# Binding the edge strand and sheet face of holo-ACP synthase

A phenylalanine near the N-terminus of holo-ACP synthase from Nostocales marks one end of the strand that runs through this site. The starting design, an 81-residue minibinder, pairs a strand of its own with that edge, lays its first helix across the adjoining sheet, and extends an acidic loop toward the target's helices.

Target sequence: MFKHEITIVVNSHIQQLIEPTNKKWENQYLTANEWRMSELSGNYIQYIAGRFAAKKAARKILGIKSCSPSHWLDIEILRLSTGQPIVLLSGKCQQIAVDMGLKNWLVSISHVQTYAVASAIAHTGYGTC

Starting binder: MSRFYFLALDYLFRALRFLRRPSALDVAREIKESLPSGRTVRILTDDGERTFRVRARIDEDDDEDFDNGDDVDIRVTLELV

Predicted starting complex, target first:
Amino acid sequence: MFKHEITIVVNSHIQQLIEPTNKKWENQYLTANEWRMSELSGNYIQYIAGRFAAKKAARKILGIKSCSPSHWLDIEILRLSTGQPIVLLSGKCQQIAVDMGLKNWLVSISHVQTYAVASAIAHTGYGTC
Amino acid sequence: MSRFYFLALDYLFRALRFLRRPSALDVAREIKESLPSGRTVRILTDDGERTFRVRARIDEDDDEDFDNGDDVDIRVTLELV
């Protein structure tokens, strides 16, 4: 089984979401690690937009509807030392992935000044190998 | 194997920089047209190489808990042939 979703996010809409004077959006959508990495980026808005695009793509693969609030923090987009983005699941999102048999995740993020695009693939693992 | 598929997407997104002020939907249409929709791809699985038919569909985002309508999704379906 393969599941593939592509999400396009408008960077200016991310800027509008996080421009308010409060940090409660930080606690609802990005983990502390993700926020820390965003503050080190020279392209702060592009970085955040890419993470949201990847999280949205992963959420749609899991079939999670918008009725439950906490899945954004359960889906963490980090980087390997090579710079390649990876998906880490926890909480309910991890359990859903296990129940679906989804073991392998591939994620790609690309962005320019105006848009971020993320592509996510998840598929069933191999048997005993 | 699947890396070639993802790299083609990245190339297409860069090529769209020539469009003047495209909407998210315009970008999605260009990406969808570059995908091998209606065509087949070979993917290495546990049971060896399998052939899949690719279908792509643009869905407007109706997610109410984050950003309410300007994001665009492309669902890519792989059907075993």

Every structure and binding effect described here is predicted by computation, and none is measured at the bench. Each round makes swaps in the parent, meaning the best binder so far, and is judged against it.

## The second helix and the edge strand

Round 1 swaps A to G at position 24, L to V at position 35 and D to E at position 71. The variant's predicted affinity decreases. In the parent, A24 and L35 only graze the target, while D71 rests on target V9 and forms a salt bridge with target K56. The variant cannot be placed reliably, so its contacts offer no explanation.

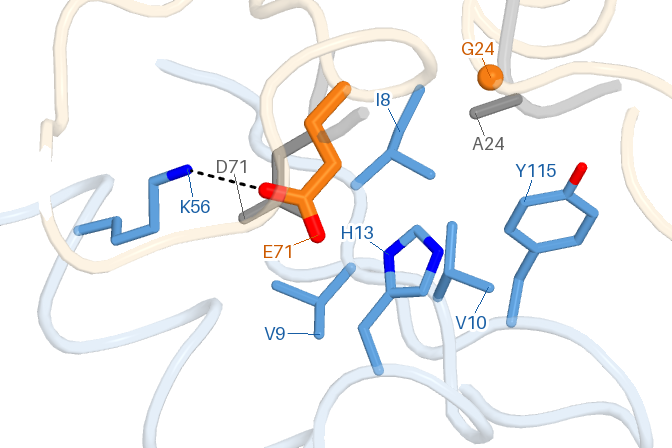
The swaps D to E at position 71 and A to G at position 24 near target I8, V9, V10, K56 and Y115, with old side chains gray, new ones orange and target residues blue. Only one of the repeated predictions is pictured each time, with dashes for its possible hydrogen bonds; the text counts only contacts that most of the models share.

Round 2 swaps A to G at position 28, D to S at position 46 and D to S at position 61. With these included, the binder is expected to track the parent closely. Position 28 still brushes target I8, and S46 lies against target Y126 as the aspartate did. Position 61 gives up its salt bridge to target K56, which suggests that this pairing is dispensable. The parent stays.

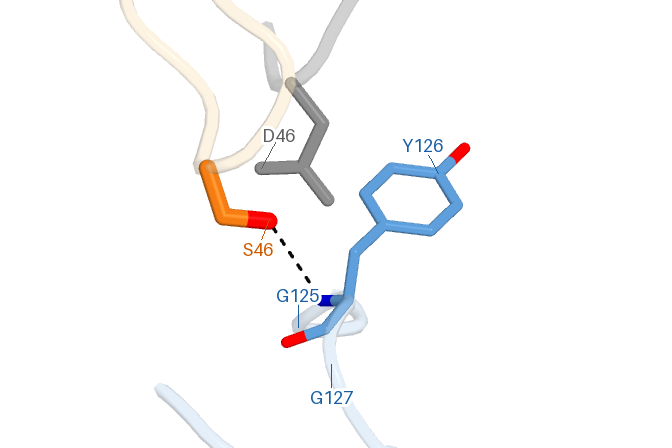
D to S at position 46, beside target G125, Y126 and G127.

Round 3 swaps V to A at position 72. Following this change, the modelled complex shows essentially unchanged binding. Either residue hydrogen-bonds to target I8 backbone to backbone, a contact that needs no particular side chain. The swap is not kept.

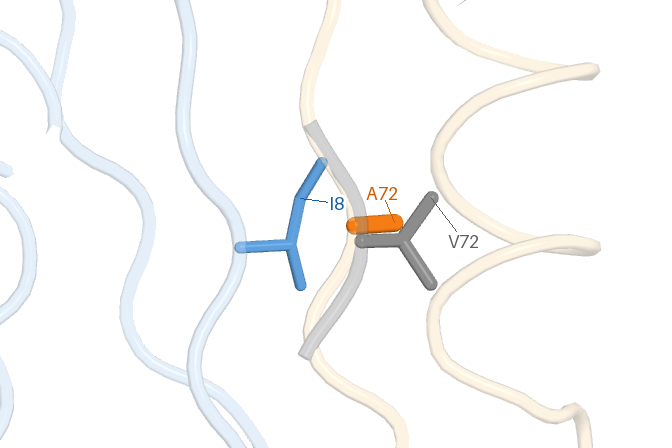
V to A at position 72, opposite target I8.

## The first helix and the sheet face

Round 4 swaps L to H at position 12 and P to G at position 22. The pair renders the binder more potent in the prediction, and this becomes the parent. L12 has no stable target contact, whereas H12 settles against target S108. In the following loop, G22 keeps the backbone hydrogen bond to target Y115 but loses the proline's packing. A polar ring plausibly suits this serine-rich patch better than leucine, though neither swap is tested alone.

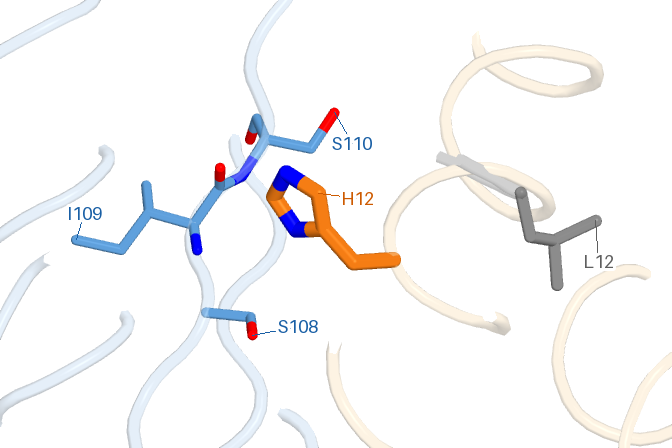
L to H at position 12 near target S108, I109 and S110, with the old binder laid onto the new pose.

Round 5 swaps L to V at position 16, L to K at position 35 and F to I at position 52. Predicted affinity sinks far below the parent's. The parent's L16 sits on target S110 and its F52 on target F2, while L35 has no lasting contact. No dependable pose emerges for the variant. Shorter, β-branched side chains may fail to reach those partners, but the cause is unresolved.

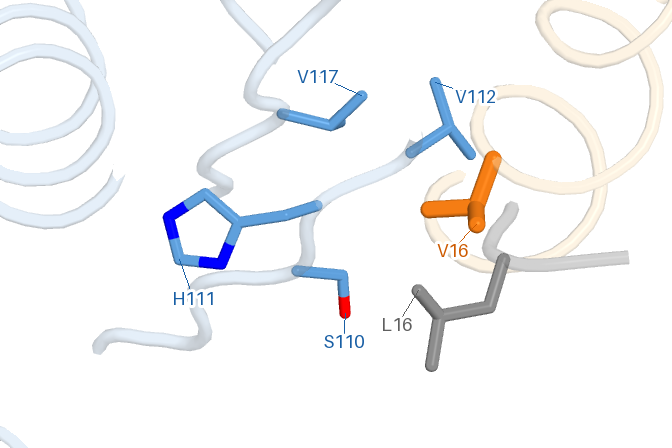
L to V at position 16, with target S110, H111, V112 and V117.

Round 6 swaps Y to Q at position 5 and R to V at position 39. Predicted affinity goes down. The parent's Y5 leans on target L106, and R39, in the first strand, does not engage the target. The variant's placement is too uncertain to show which swap matters.

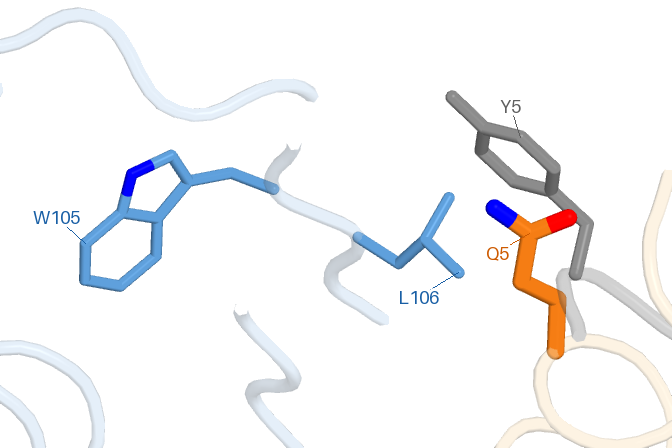
Y to Q at position 5 near target W105 and L106, with the variant laid onto the earlier design's pose.

Round 7 swaps L to I at position 9, L to P at position 35 and L to G at position 78. The variant's computed affinity decreases sharply, again without a trustworthy pose. In the parent, L9 skims target S108, L35 makes no steady contact, and L78 covers target F2. Glycine removes that hydrophobic cover and proline constrains the loop, so either could contribute.

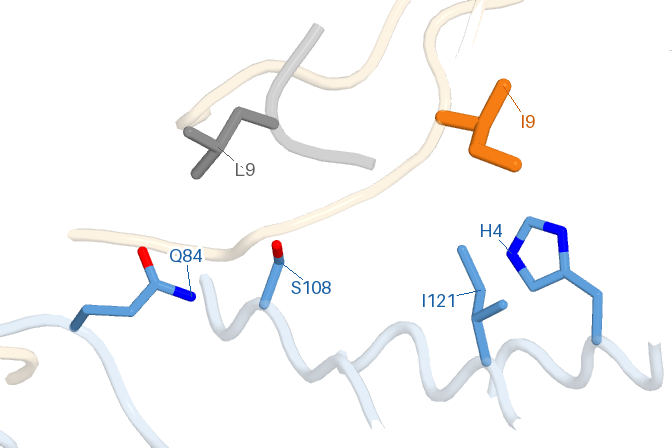
L to I at position 9 near target H4, S108 and I121, with the variant laid onto the earlier design's pose.

Round 8 swaps Y to Q at position 5 and R to E at position 20. As long as both are included, the binder is predicted to underperform the parent. Q5 meets target L106 as tyrosine did, and E20 reaches target V112 where arginine had no steady partner. A carboxylate against valine may be unfavorable, but the contacts show no clear cause.

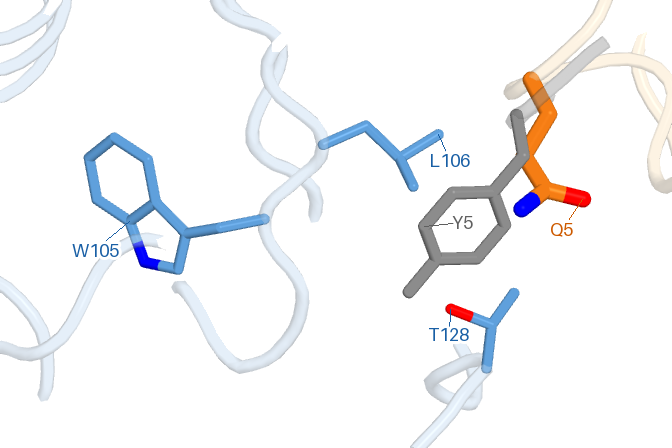
Y to Q at position 5, with target W105, L106 and T128.

## The paired strand and its neighbors

Round 9 swaps I to V at position 74. Following this swap, the modelled complex shows impaired binding. Valine keeps both the backbone pairing and the packing with target I6, yet the pose shifts. Binder Y5 moves from target L106 to H4, F6 picks up target L106 and I121, and F4 and L16 lose their hold on the sheet. Isoleucine's extra carbon may help set how the whole binder sits.

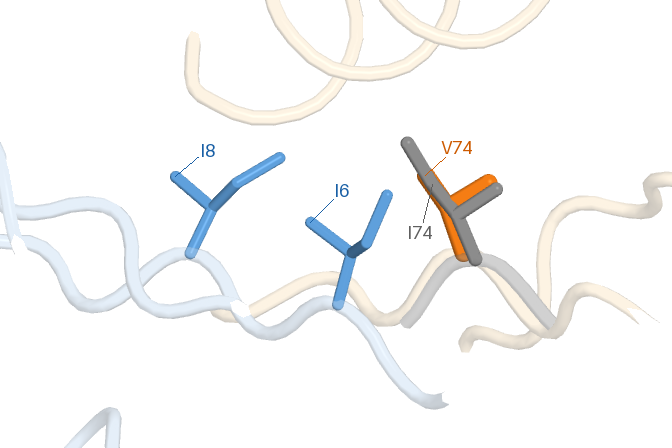
I to V at position 74, beside target I6 and I8.

Round 10 swaps Y to Q at position 5, F to A at position 13 and V to A at position 72. Together they render the binder far more potent in the prediction, and all three carry into the new parent. Q5 stays on target L106 and adds a hydrogen bond to the backbone of target N104. Position 13 has no steady contact before or after, and position 72 keeps its backbone pairing.

Elsewhere, binder S2 gains a hydrogen bond to target H123, A8 meets target H4, and L9 meets target L106, while F4, V27 and F52 each give up some packing. The first helix appears to reseat, perhaps helped by reduced bulk. Glutamine cannot take sole credit, since it also appears in the variants of rounds 6 and 8.

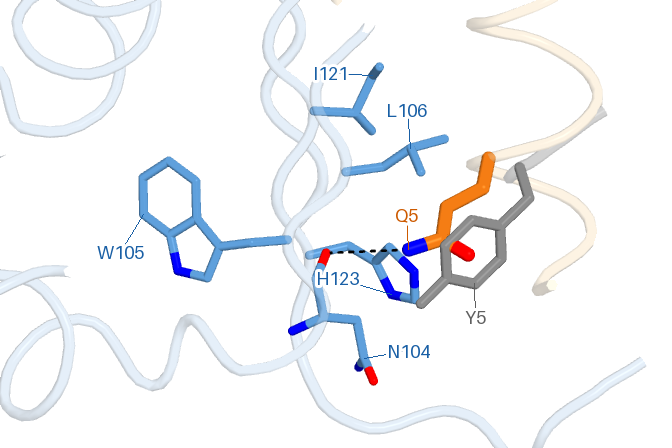
Y to Q at position 5 among target N104, L106, I121 and H123, with the old binder laid onto the new pose.

Round 11 swaps D to S at position 73. The variant's predicted affinity rises above the parent's, and the swap is kept. D73 forms a salt bridge with target K56 but also lies close to the like charge of target E5. Serine retains the hydrogen bond to target T7 and the contact with target K60. Relief of that repulsion probably outweighs the lost bridge, even though binder D59 now lies against target E5.

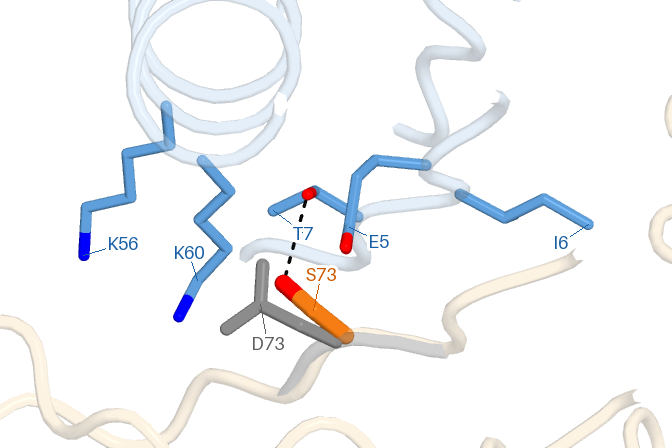
D to S at position 73, with target E5, T7, K56 and K60.

Round 12 swaps A to Y at position 24, D to W at position 46 and D to Y at position 71. Predicted affinity goes down steeply, and no reliable pose is found. The parent's A24 lightly touches target I8, V10 and Y115, D46 rests on target Y126, and D71 pairs with target K56. Crowding by the large rings or loss of that charge pair could be responsible.

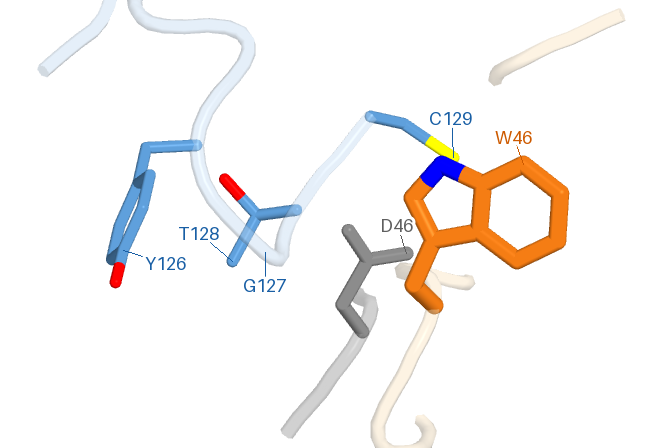
D to W at position 46, near target Y126, G127, T128 and C129.

## The acidic loop and the N-terminal end

Round 13 swaps G to H at position 22, D to E at position 63 and N to S at position 68. The variant's modelled affinity decreases greatly. H22 loses the backbone hydrogen bond to target Y115. D63 engages target K56, R59 and S66, whereas the longer E63 keeps only the salt bridge to R59. S68 gains a hydrogen bond to target H13, apparently too little to compensate. The contacts that binder S2, A8 and L9 gained in round 10 also disappear.

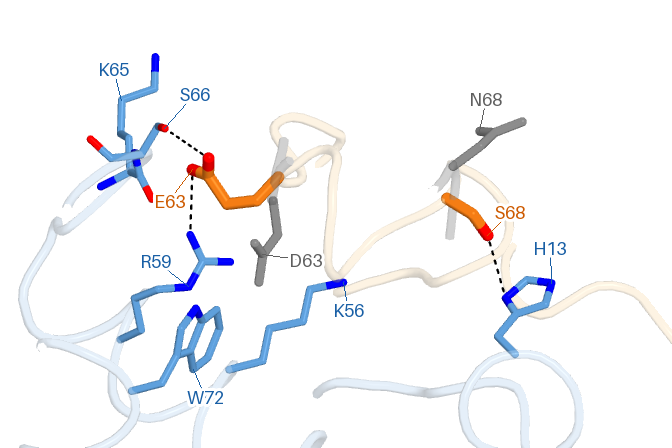
D to E at position 63 and N to S at position 68, with target H13, K56, R59 and S66.

Round 14 swaps Q to Y at position 5 and D to E at position 46. With both included, the binder is expected to fall far behind the parent. Y5 spreads over target L106, I121 and H123 but loses the hydrogen bond to target N104, and binder S2 and A8 let go of target H123 and H4. E46 only grazes target Y126 and G127. The ring may crowd this version of the helix, although the second swap clouds that reading.

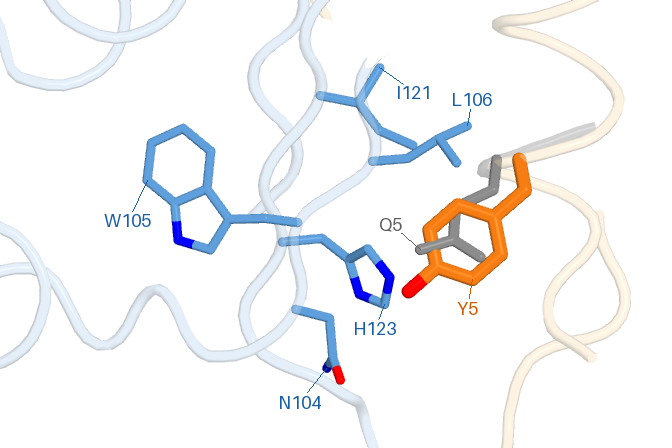
Q to Y at position 5, among target N104, L106, I121 and H123.

Round 15 swaps F to P at position 4, D to G at position 67 and I to V at position 74. Following these swaps, the computed complex shows impaired binding. P4 still meets target F2 and H123, and position 67 remains without a steady partner. V74 keeps its backbone pairing but no longer packs against target I6, and binder S2 and A8 again lose contacts. The result agrees with round 9, where valine is the only change.

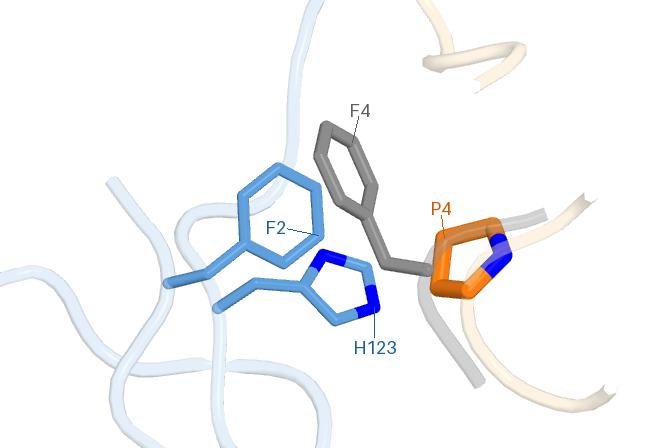
F to P at position 4, beside target F2 and H123.

Round 16 swaps G to H at position 69 and V to N at position 76. They render the binder much less potent in the prediction. Neither residue at position 69 holds the target. N76 preserves valine's contacts with target H4 and adds a hydrogen bond, but binder S2 and L9 lose theirs, and H12 loses a hydrogen bond to target S119. Asparagine's weak strand preference or the loss of a flexible loop glycine may be the cost.

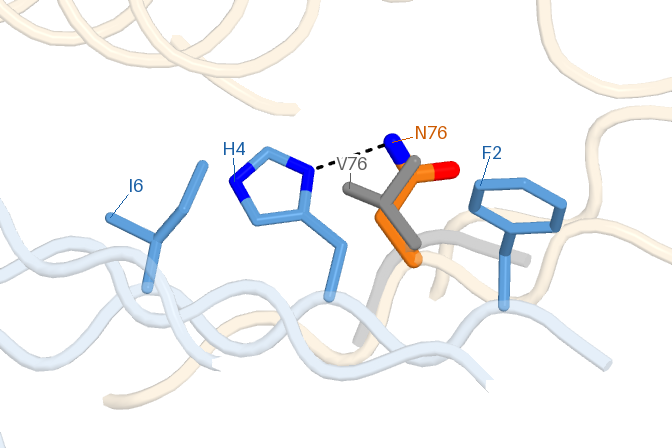
V to N at position 76, with target F2, H4 and I6.

Round 17 swaps I to W at position 31 and D to N at position 63. Predicted affinity sinks well below the parent's. W31 lies on target I6 instead of I8. Neutral N63 trades the salt bridges to target K56 and R59, and the bond to target S66, for a hydrogen bond to target K60. Binder S2, A8 and L9 lose contacts too. Read with round 13, this suggests that position 63 needs aspartate's charge and length, though neither round isolates it.

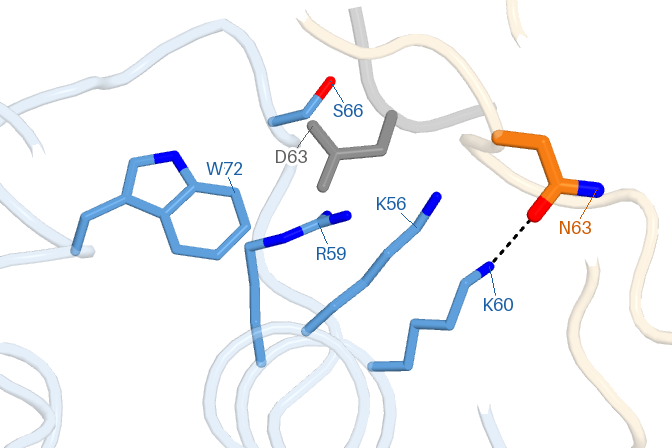
D to N at position 63, near target K56, R59, K60 and S66.

Round 18 swaps Y to S at position 11. Predicted affinity goes down markedly. Y11 only brushes target H4 and I6, and serine loses that touch. Binder S2, A8 and L9 also lose their contacts, while F52 returns to target F2. The tyrosine's own contacts seem too slight to explain the drop, so it may instead brace the first helix.

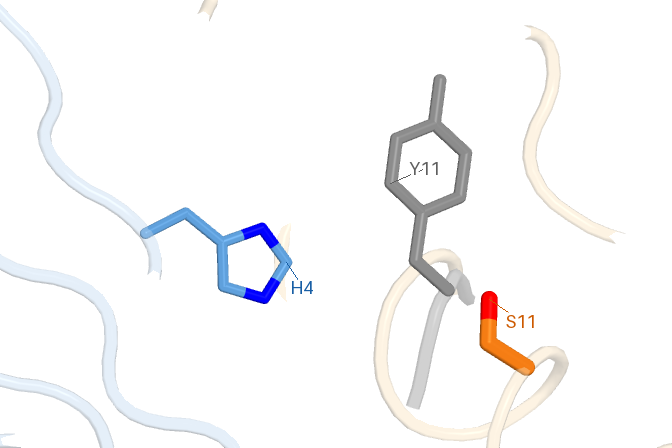
Y to S at position 11, beside target H4.

## The whole interface

The best design is the one from round 11, with a confidently modelled interface and predicted binding far better than the start. It carries Q5, H12, A13, G22, A72 and S73.

Final binder: MSRFQFLALDYHARALRFLRRGSALDVAREIKESLPSGRTVRILTDDGERTFRVRARIDEDDDEDFDNGDDASIRVTLELV

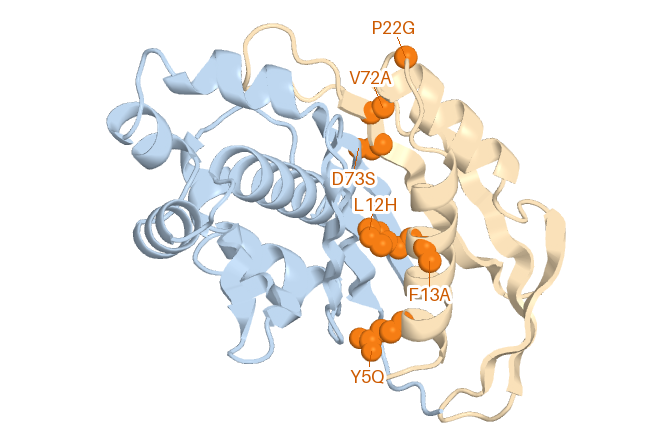
The final complex, with the target pale blue, the binder pale orange and side chains that differ from the start as orange spheres.

Along the target's edge strand, the predictions favor backbone pairing from binder positions 72, 74 and 76 to target I8, I6 and H4. Alanine suffices at 72, isoleucine is preferred at 74, and a small neutral hydroxyl at 73 suits target T7 without repelling target E5. The favored design also keeps V76 and covers target F2 with L78.

On the sheet face, the predictions favor a histidine at 12 bonding to target S108, S110 and S119, flanked by leucines at 9 and 16, with tyrosine retained at 11. Glutamine at 5 and alanine at 13 are supported as a combination, and G22 holds target Y115 through its backbone. At the basic patch, they favor short acids, with D63 facing target K56 and R59 and D71 facing K56.

The clearest things to avoid in these models are an acid at 73, valine at 74 and serine at 11. Added bulk at 24 or 31 and replacements at 63 are suspect, though seen only alongside other swaps. A new local contact is no assurance of better predicted binding, especially when the first helix loses its seat on target H4, L106 and H123.